An arginine on a strand of the target, a bacterial lipoyl-binding domain-containing protein, lay within reach of both chains of an antibody Fv. All structures and binding changes described here were computed rather than measured.

Target sequence: MATEVLLPKLGFSMVEGELAEWLVADGATVEAGAPLFTMESDKSTNEIESPASGTLRILINAGETHPVGTVLGVIG

Starting Fv, numbered sequentially along each chain: VH: EVQLVQSGAEVKKPGASVKVSCKASGYTFTSSAFYWVRQAPGQGLEWIGEIAPADGTANFNEKFKSRATLTVDTSTSTAYLELSSLRSEDTAVYYCARGISQGYWGQGTLVTVSS VL: DIQMTQSPSSLSASVGDRVTITCKASQNIKKVLAWFQQKPGKAPKGLIRSASLLQSGVPSRFSGSGSGTDFTLTISSLQPEDFATYYCQQAYGFPITFGQGTKVEIK

This is the structural model for those sequences.
Amino acid sequence: MATEVLLPKLGFSMVEGELAEWLVADGATVEAGAPLFTMESDKSTNEIESPASGTLRILINAGETHPVGTVLGVIG
Amino acid sequence: EVQLVQSGAEVKKPGASVKVSCKASGYTFTSSAFYWVRQAPGQGLEWIGEIAPADGTANFNEKFKSRATLTVDTSTSTAYLELSSLRSEDTAVYYCARGISQGYWGQGTLVTVSS
Amino acid sequence: DIQMTQSPSSLSASVGDRVTITCKASQNIKKVLAWFQQKPGKAPKGLIRSASLLQSGVPSRFSGSGSGTDFTLTISSLQPEDFATYYCQQAYGFPITFGQGTKVEIK
């Protein structure tokens, strides 16, 4: 069963955010709670933790802005 | 520009092994997984497995897991598929691809297994 | 394993026709679906990723839609160079699996 990596809502009125950098390479393993990617919002960079342990399959490359809830990758 | 260039065609006898190479250029080699896919003559596409150059993590279609080995050489930006205990049904074109959702494929390597 | 079933297996159409190919997954794969084009003697070429995102350099007559289990590739106005076999592929689960292919022939 795959776990979705979603672009999170970090602020109350936030509707989109920029995926700035993946901290785990495509196809590599990650543990739940480990840093997974960074987001750029208005005035800050936020590290987002992995929701699960497993193999990351990246679906959306870093460097662009996407709506909250966008599936950025899956962990299987 | 992203390019994946594969090694040349191979002719093998049943029971032998083959090692296909895939040299990548035009991007950061460790940033994307490598996928291996084959296509028997007149048939569809079959996923063999994948490997992450960043940490060497490999995952396989169970059909191939006992006979396939995936490796990378980061110093030459090259991925390798080795398939052992070859049979005639392994005759196929073998492709490497950079993360399937990104759309870059090697030109294919024909492996012919004949007695 | 997640099975991917394409319809139709083959079709013939005229230049200018609207062509629709469907792909059904045996379980929910969200939007983790890609479409590939393969011409005889050539490697597959990526057309669509994430169900609807057009790959770079792919003509705008190609479009993709769907989520969950039902997906569609559409060619809005078929051109002679679109003679090819088309494959869908899911990368949501392990193993990665492909549809059986749809051969598009130009009348």

This arginine, target Arg57, formed a salt bridge with heavy-chain Glu50, hydrogen-bonded to heavy-chain Tyr35 and rested against CDR-L3. CDR-H1 held target Asp26, CDR-H2 ran along target Gly27 to Thr29, and the light chain covered target Ala2, Glu4, Leu59 and Val74. Each trial was made from and compared with the best design so far, termed the reference.

Trial 1 combined heavy-chain p.Ser32His and p.Ser101Arg with light-chain p.Ala91Val and p.Tyr92Leu, and much predicted affinity was lost. Heavy-chain Ser32 had hydrogen-bonded to target Asp26, and light-chain Ala91 had fitted against target Arg57. Larger side chains may have crowded these sites, but the variant could not be placed reliably.

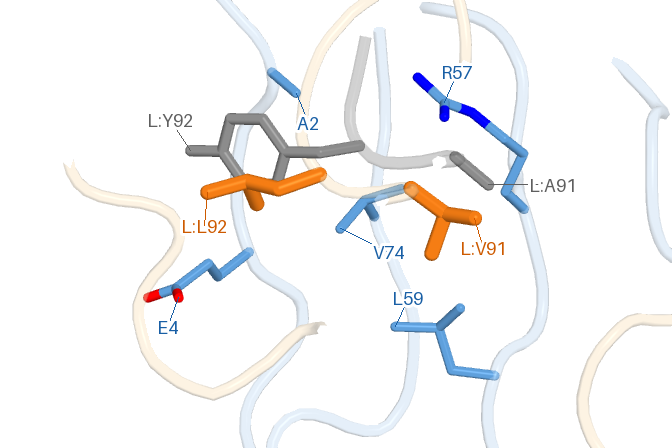
Light-chain p.Tyr92Leu and p.Ala91Val, with old side chains gray, new ones orange, and target Ala2, Arg57, Leu59 and Val74 blue. Each close-up shows one of several predicted models, with close polar atoms joined by dashes; some don't hold up in repeat predictions, and the text doesn't count them.

For trial 2, heavy-chain p.Ala54His and p.Asn59Ile with light-chain p.Phe94Leu and p.Ile96Met, the computed binding outlook was negative. The heavy-chain positions had been peripheral, whereas both light-chain residues had flanked target Arg57. No dependable complex emerged, and no single mutation could be blamed.

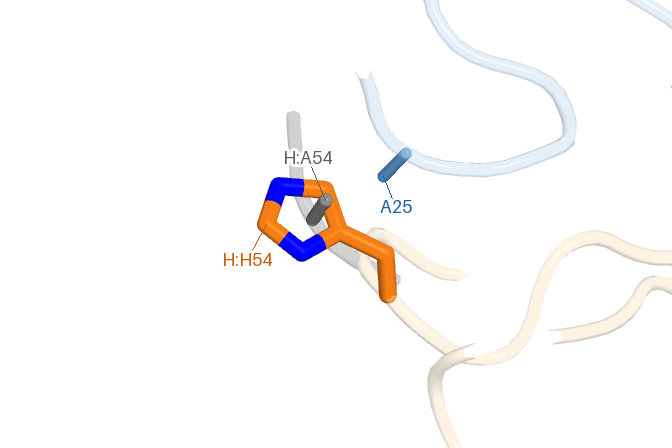
Heavy-chain p.Ala54His beside target Ala25.

Following heavy-chain p.Ser31Asn and p.Asp55Asn in trial 3, predicted affinity decreased. Heavy-chain Ser31 had only grazed target Asp26, while heavy-chain Asp55 had hydrogen-bonded to the target Thr29 backbone. A neutral amide might accept that bond less well than a carboxylate, although the new contacts were unresolved.

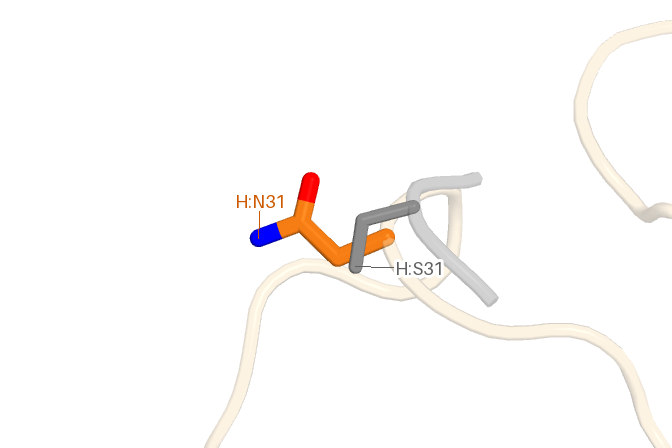
Heavy-chain p.Ser31Asn laid onto the reference pose, with no target residue near enough to draw.

In trial 4, heavy-chain p.Glu50Asp with light-chain p.Phe94Leu was predicted to make the Fv a better binder. Both smaller side chains drew back from target Arg57, and the salt bridge disappeared. In the light chain, Gly93 and Ile96 also loosened their hold on that arginine, while the Tyr92 backbone bonded to it. Light-chain Ser50 gained a hydrogen bond to the target Val71 backbone, and light-chain Leu53 met target Ile60, suggesting that the chain had settled more favorably. This variant became the reference.

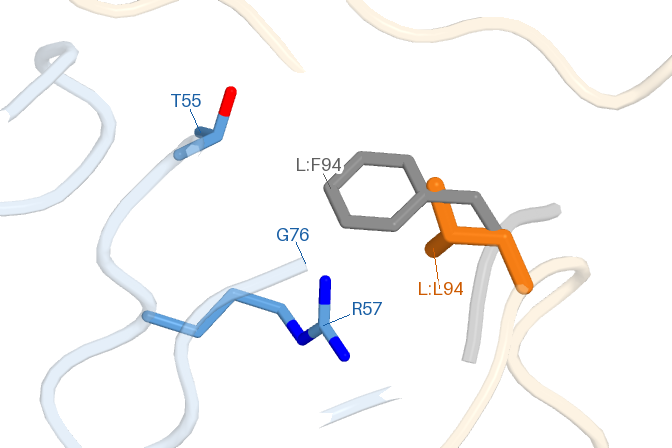
Light-chain p.Phe94Leu with target Thr55, Arg57 and Gly76.

With heavy-chain p.Ser32Asp in trial 5, predicted affinity was essentially neither gained nor lost. The serine had by then only brushed target Asp26, and aspartate put a like charge beside it. The light-chain Ser50 hydrogen bond was also lost, so the contacts did not explain the tolerance. Serine was retained.

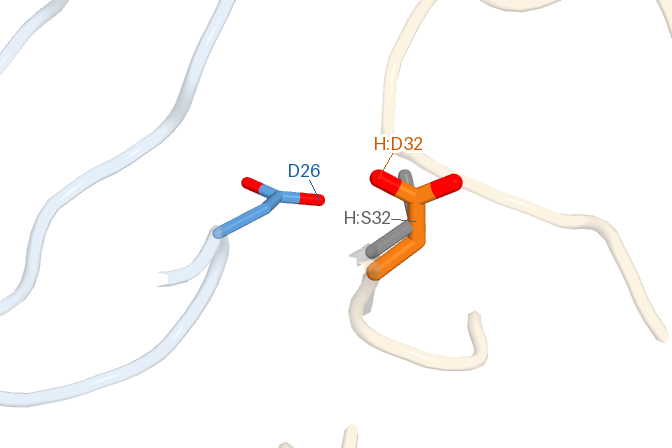
Heavy-chain p.Ser32Asp beside target Asp26.

Trial 6, heavy-chain p.Ala33His and p.Asp55Leu with light-chain p.Lys30Arg and p.Gly93Trp, had a strongly negative modelled binding outlook. Heavy-chain Ala33 had nestled against target Asp26 with backbone hydrogen bonds, and light-chain Lys30 had paired with target Glu4. No trustworthy structure resulted, but added bulk near target Asp26 and Arg57, or a leucine side chain unable to bond to target Thr29, could have contributed.

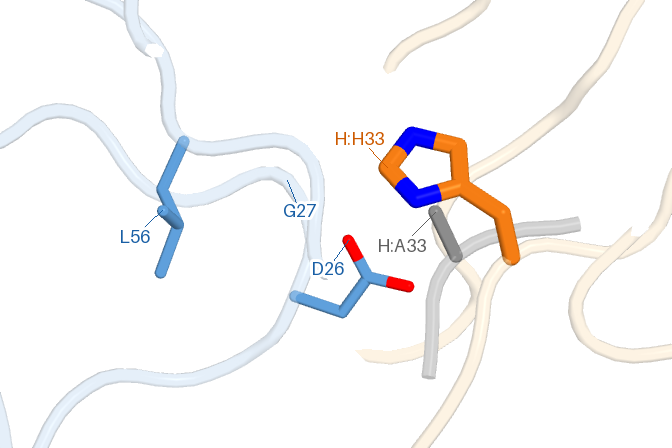
Heavy-chain p.Ala33His with target Asp26, Gly27 and Leu56.

After heavy-chain p.Gly99Glu alone in trial 7, computed affinity decreased sharply. The glycine had lain just within reach of target Asp26. The variant's placement was uncertain; glutamate may have crowded the site, repelled the aspartate or disturbed a CDR-H3 shape that depended on glycine.

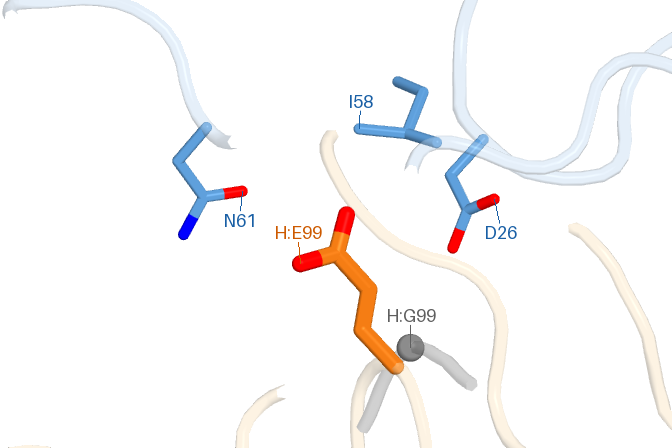
Heavy-chain p.Gly99Glu with target Asp26, Ile58 and Asn61.

In trial 8, light-chain p.Ile96Ser was predicted to leave the Fv a poorer binder than the reference. The isoleucine's marginal contact with target Arg57 hardly explained this, and the new complex was ill defined. A small polar residue may have given less support to the nearby junction of the two antibody chains.

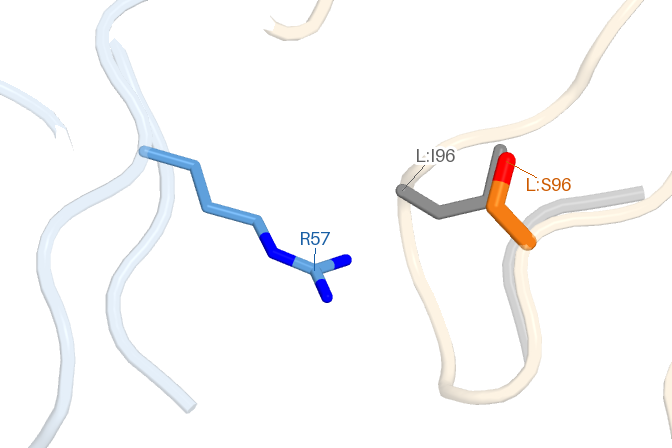
Light-chain p.Ile96Ser beside target Arg57.

As a result of light-chain p.Arg49Ser in trial 9, substantial predicted affinity was gained. This framework arginine had leaned on target Ile60 and formed a salt bridge with target Glu64, whereas serine merely skimmed target Leu59 and Ile60. Heavy-chain Ser32 and Tyr35 now hydrogen-bonded to target Asp26, and heavy-chain Ser101 met target Leu59, although heavy-chain Gln102 lost a bond to target Asn61. The long side chain had perhaps hindered the seating of the heavy chain. The mutation was carried forward.

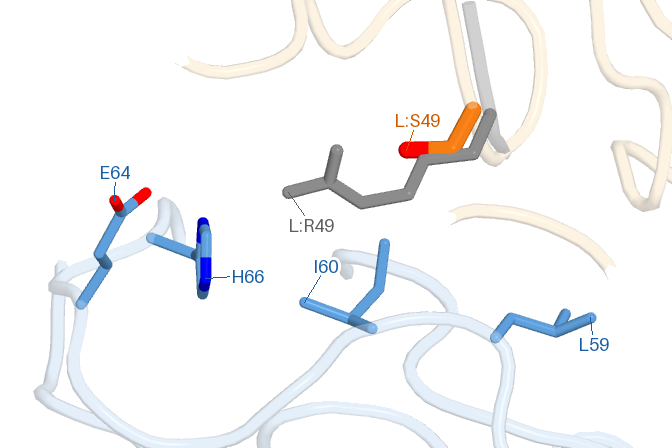
Light-chain p.Arg49Ser with target Leu59, Ile60, Glu64 and His66.

For trial 10, heavy-chain p.Tyr35Met, p.Ala52Asp and p.Gly99Ala with light-chain p.Ser50Asp, the predicted binding outlook was markedly negative. Methionine removed the hydroxyl that had bonded to target Asp26, and carboxylates replaced small neutral groups facing target Gly27 and Val71. Burying unpaired charges is generally costly, but without a credible pose the cause remained open.

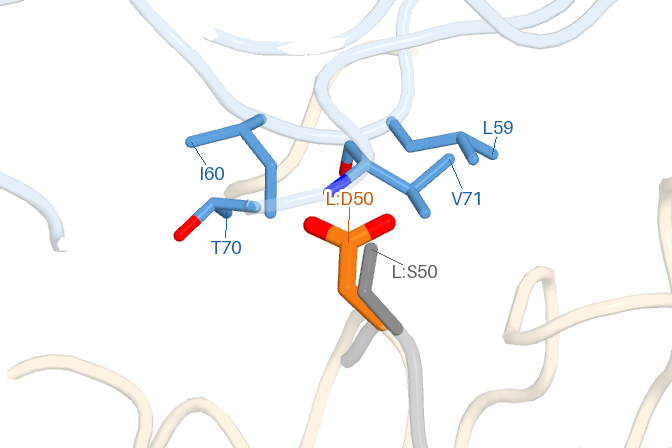
Light-chain p.Ser50Asp laid onto the reference pose, with target Leu59, Ile60, Thr70 and Val71.

Following heavy-chain p.Tyr35Asp, p.Asp55Glu, p.Ile100Phe and p.Gln102Tyr in trial 11, modelled affinity fell steeply. The replaced residues had engaged target Asp26, Thr29, Arg57 and Asn61, respectively. The new arrangement was unresolved; an acid facing target Asp26 and bulkier rings in CDR-H3 were both plausible liabilities.

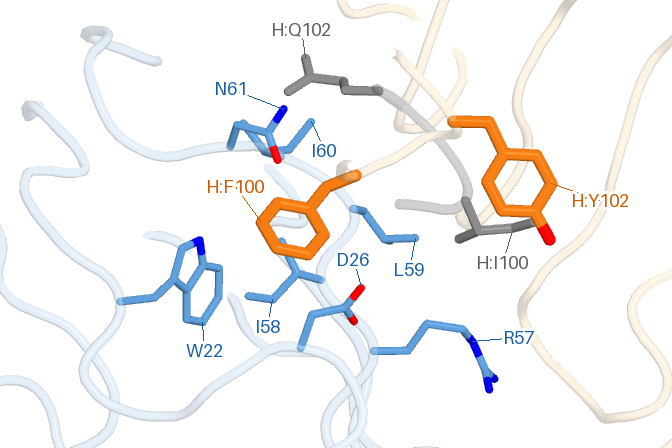
Heavy-chain p.Ile100Phe and p.Gln102Tyr laid onto the reference pose, with target Trp22, Asp26 and Arg57 to Asn61.

In trial 12, the light-chain reversion p.Leu94Phe was predicted to leave a far poorer binder. Either residue made only slight contact with target Arg57, and the differences appeared elsewhere. Heavy-chain Tyr35, Ile100 and Gln102 lost interactions with target Asp26, Arg57 and Ile60, respectively, while heavy-chain Thr57 regained target Thr29. This isolated the value of leucine in this background, possibly through its effect on heavy-chain seating.

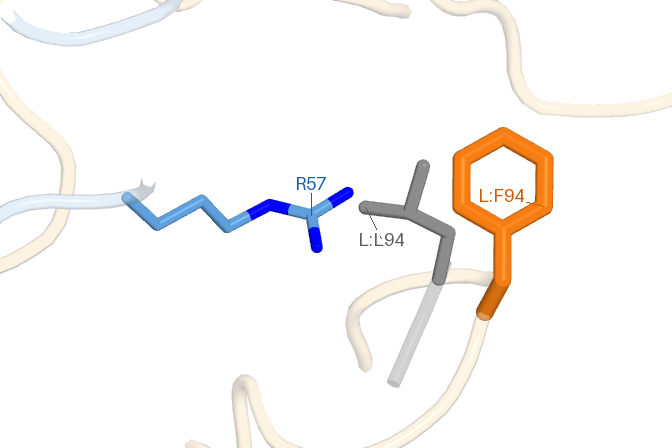
Light-chain p.Leu94Phe beside target Arg57.

Trial 13 joined heavy-chain p.Asp50Glu to light-chain p.Leu53Ile, p.Gln55Asn and p.Tyr92Ile, and predicted affinity was gained. The longer glutamate restored the salt bridge to target Arg57, against which heavy-chain Tyr35 and light-chain Ile96 now packed. Light-chain Ile92 gave up the backbone bond to that arginine, but covered target Met1 and Ala2 and bonded backbone to backbone with the latter. Light-chain Ile53 kept the contacts with target Ile60 and Thr70, and light-chain Asn55 made no lasting contact. The mutations entered the reference together, their contributions unseparated.

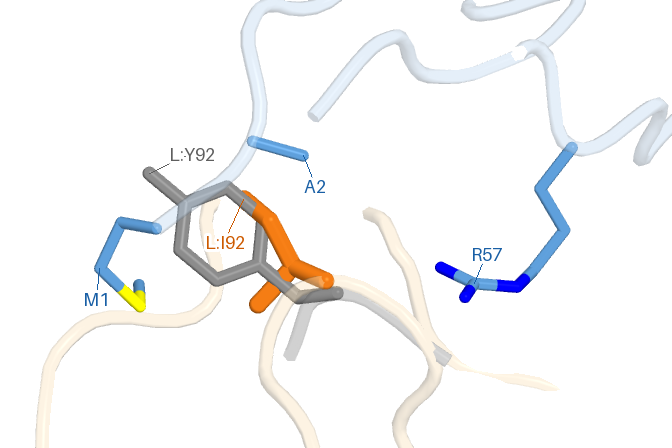
Light-chain p.Tyr92Ile with target Met1, Ala2 and Arg57.

For trial 14, heavy-chain p.Ser32Thr, p.Tyr35Trp, p.Asp55Ser and p.Gly99Gln, the computed binding outlook was strongly negative. The pose shifted, hydrogen bonds to target Asp26 and Thr29 were lost, and even unmutated heavy-chain Ala33 loosened its grip on the aspartate. Heavy-chain Gln99 reached target Arg57, and its neighbours made new contacts with target Leu59 and Asn61, evidently without compensating.

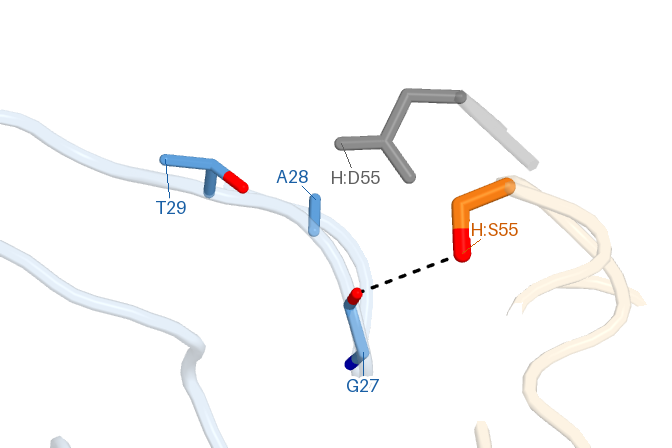
Heavy-chain p.Asp55Ser with target Gly27, Ala28 and Thr29.

After the light-chain reversion p.Ser49Arg in trial 15, predicted affinity dropped far below that of the reference. Arginine bonded to the target Leu59 backbone and lay against target Ile60, where serine had scarcely reached. However, heavy-chain Tyr35 lost its bond to target Asp26, and both it and heavy-chain Ile100 lost their packing against target Arg57. As in trial 9, local contacts here seemed to come at the heavy chain's expense, and serine was kept.

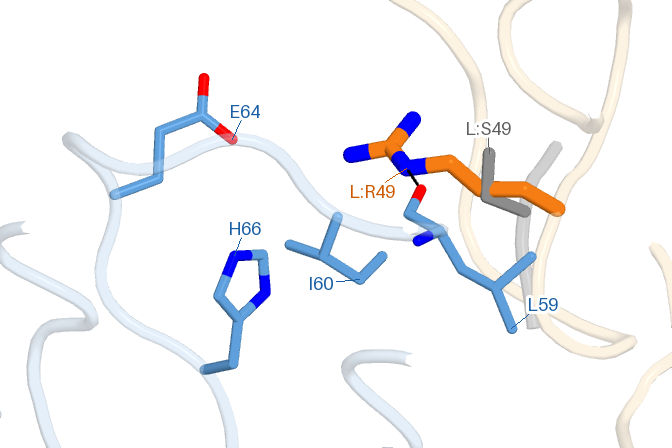
Light-chain p.Ser49Arg with target Leu59, Ile60, Glu64 and His66.

The best design overall was that of trial 13, which had a confidently modelled interface and was predicted to bind far better than the start. It carried light-chain p.Arg49Ser, p.Leu53Ile, p.Gln55Asn, p.Tyr92Ile and p.Phe94Leu, the heavy chain having returned to its original sequence.

Final Fv: VH: EVQLVQSGAEVKKPGASVKVSCKASGYTFTSSAFYWVRQAPGQGLEWIGEIAPADGTANFNEKFKSRATLTVDTSTSTAYLELSSLRSEDTAVYYCARGISQGYWGQGTLVTVSS VL: DIQMTQSPSSLSASVGDRVTITCKASQNIKKVLAWFQQKPGKAPKGLISSASILNSGVPSRFSGSGSGTDFTLTISSLQPEDFATYYCQQAIGLPITFGQGTKVEIK

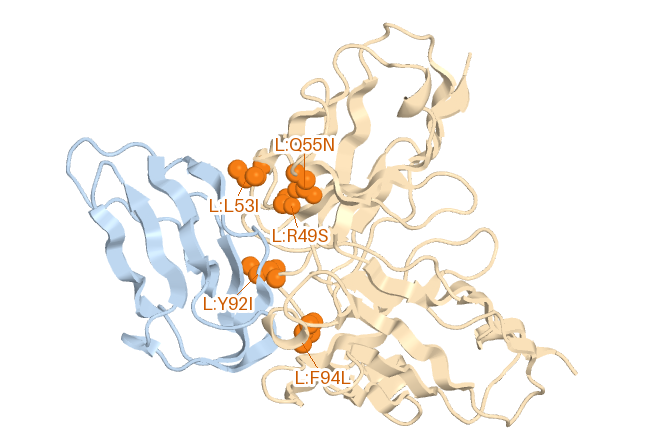
The final complex, with the target pale blue, the binder pale orange and side chains differing from the start as orange spheres.

Overall, the predictions favored a binder that held target Asp26 and Arg57 together. The aspartate was best served by neutral hydrogen-bond donors, namely heavy-chain Ser32, Tyr35 and the Ala33 backbone, with heavy-chain Gly99 nearby. The arginine was surrounded by heavy-chain Tyr35 and Ile100 and light-chain Ile96, and paired with heavy-chain Glu50, though that salt bridge was dispensable in trial 4. At the edges, heavy-chain Asp55 and Gln102 supplied polar bonds to target Thr29 and Asn61, while aliphatic light-chain Val32, Ile53 and Ile92 covered hydrophobic target surface.

The clearest preferences were for serine over arginine at light-chain position 49, leucine over phenylalanine at 94, and isoleucine over serine at 96. The predictions disfavored glutamate at heavy-chain position 99 and, less certainly because those mutations came in groups, other bulk near target Asp26. They also disfavored large side chains whose own contacts came at the cost of the wider fit.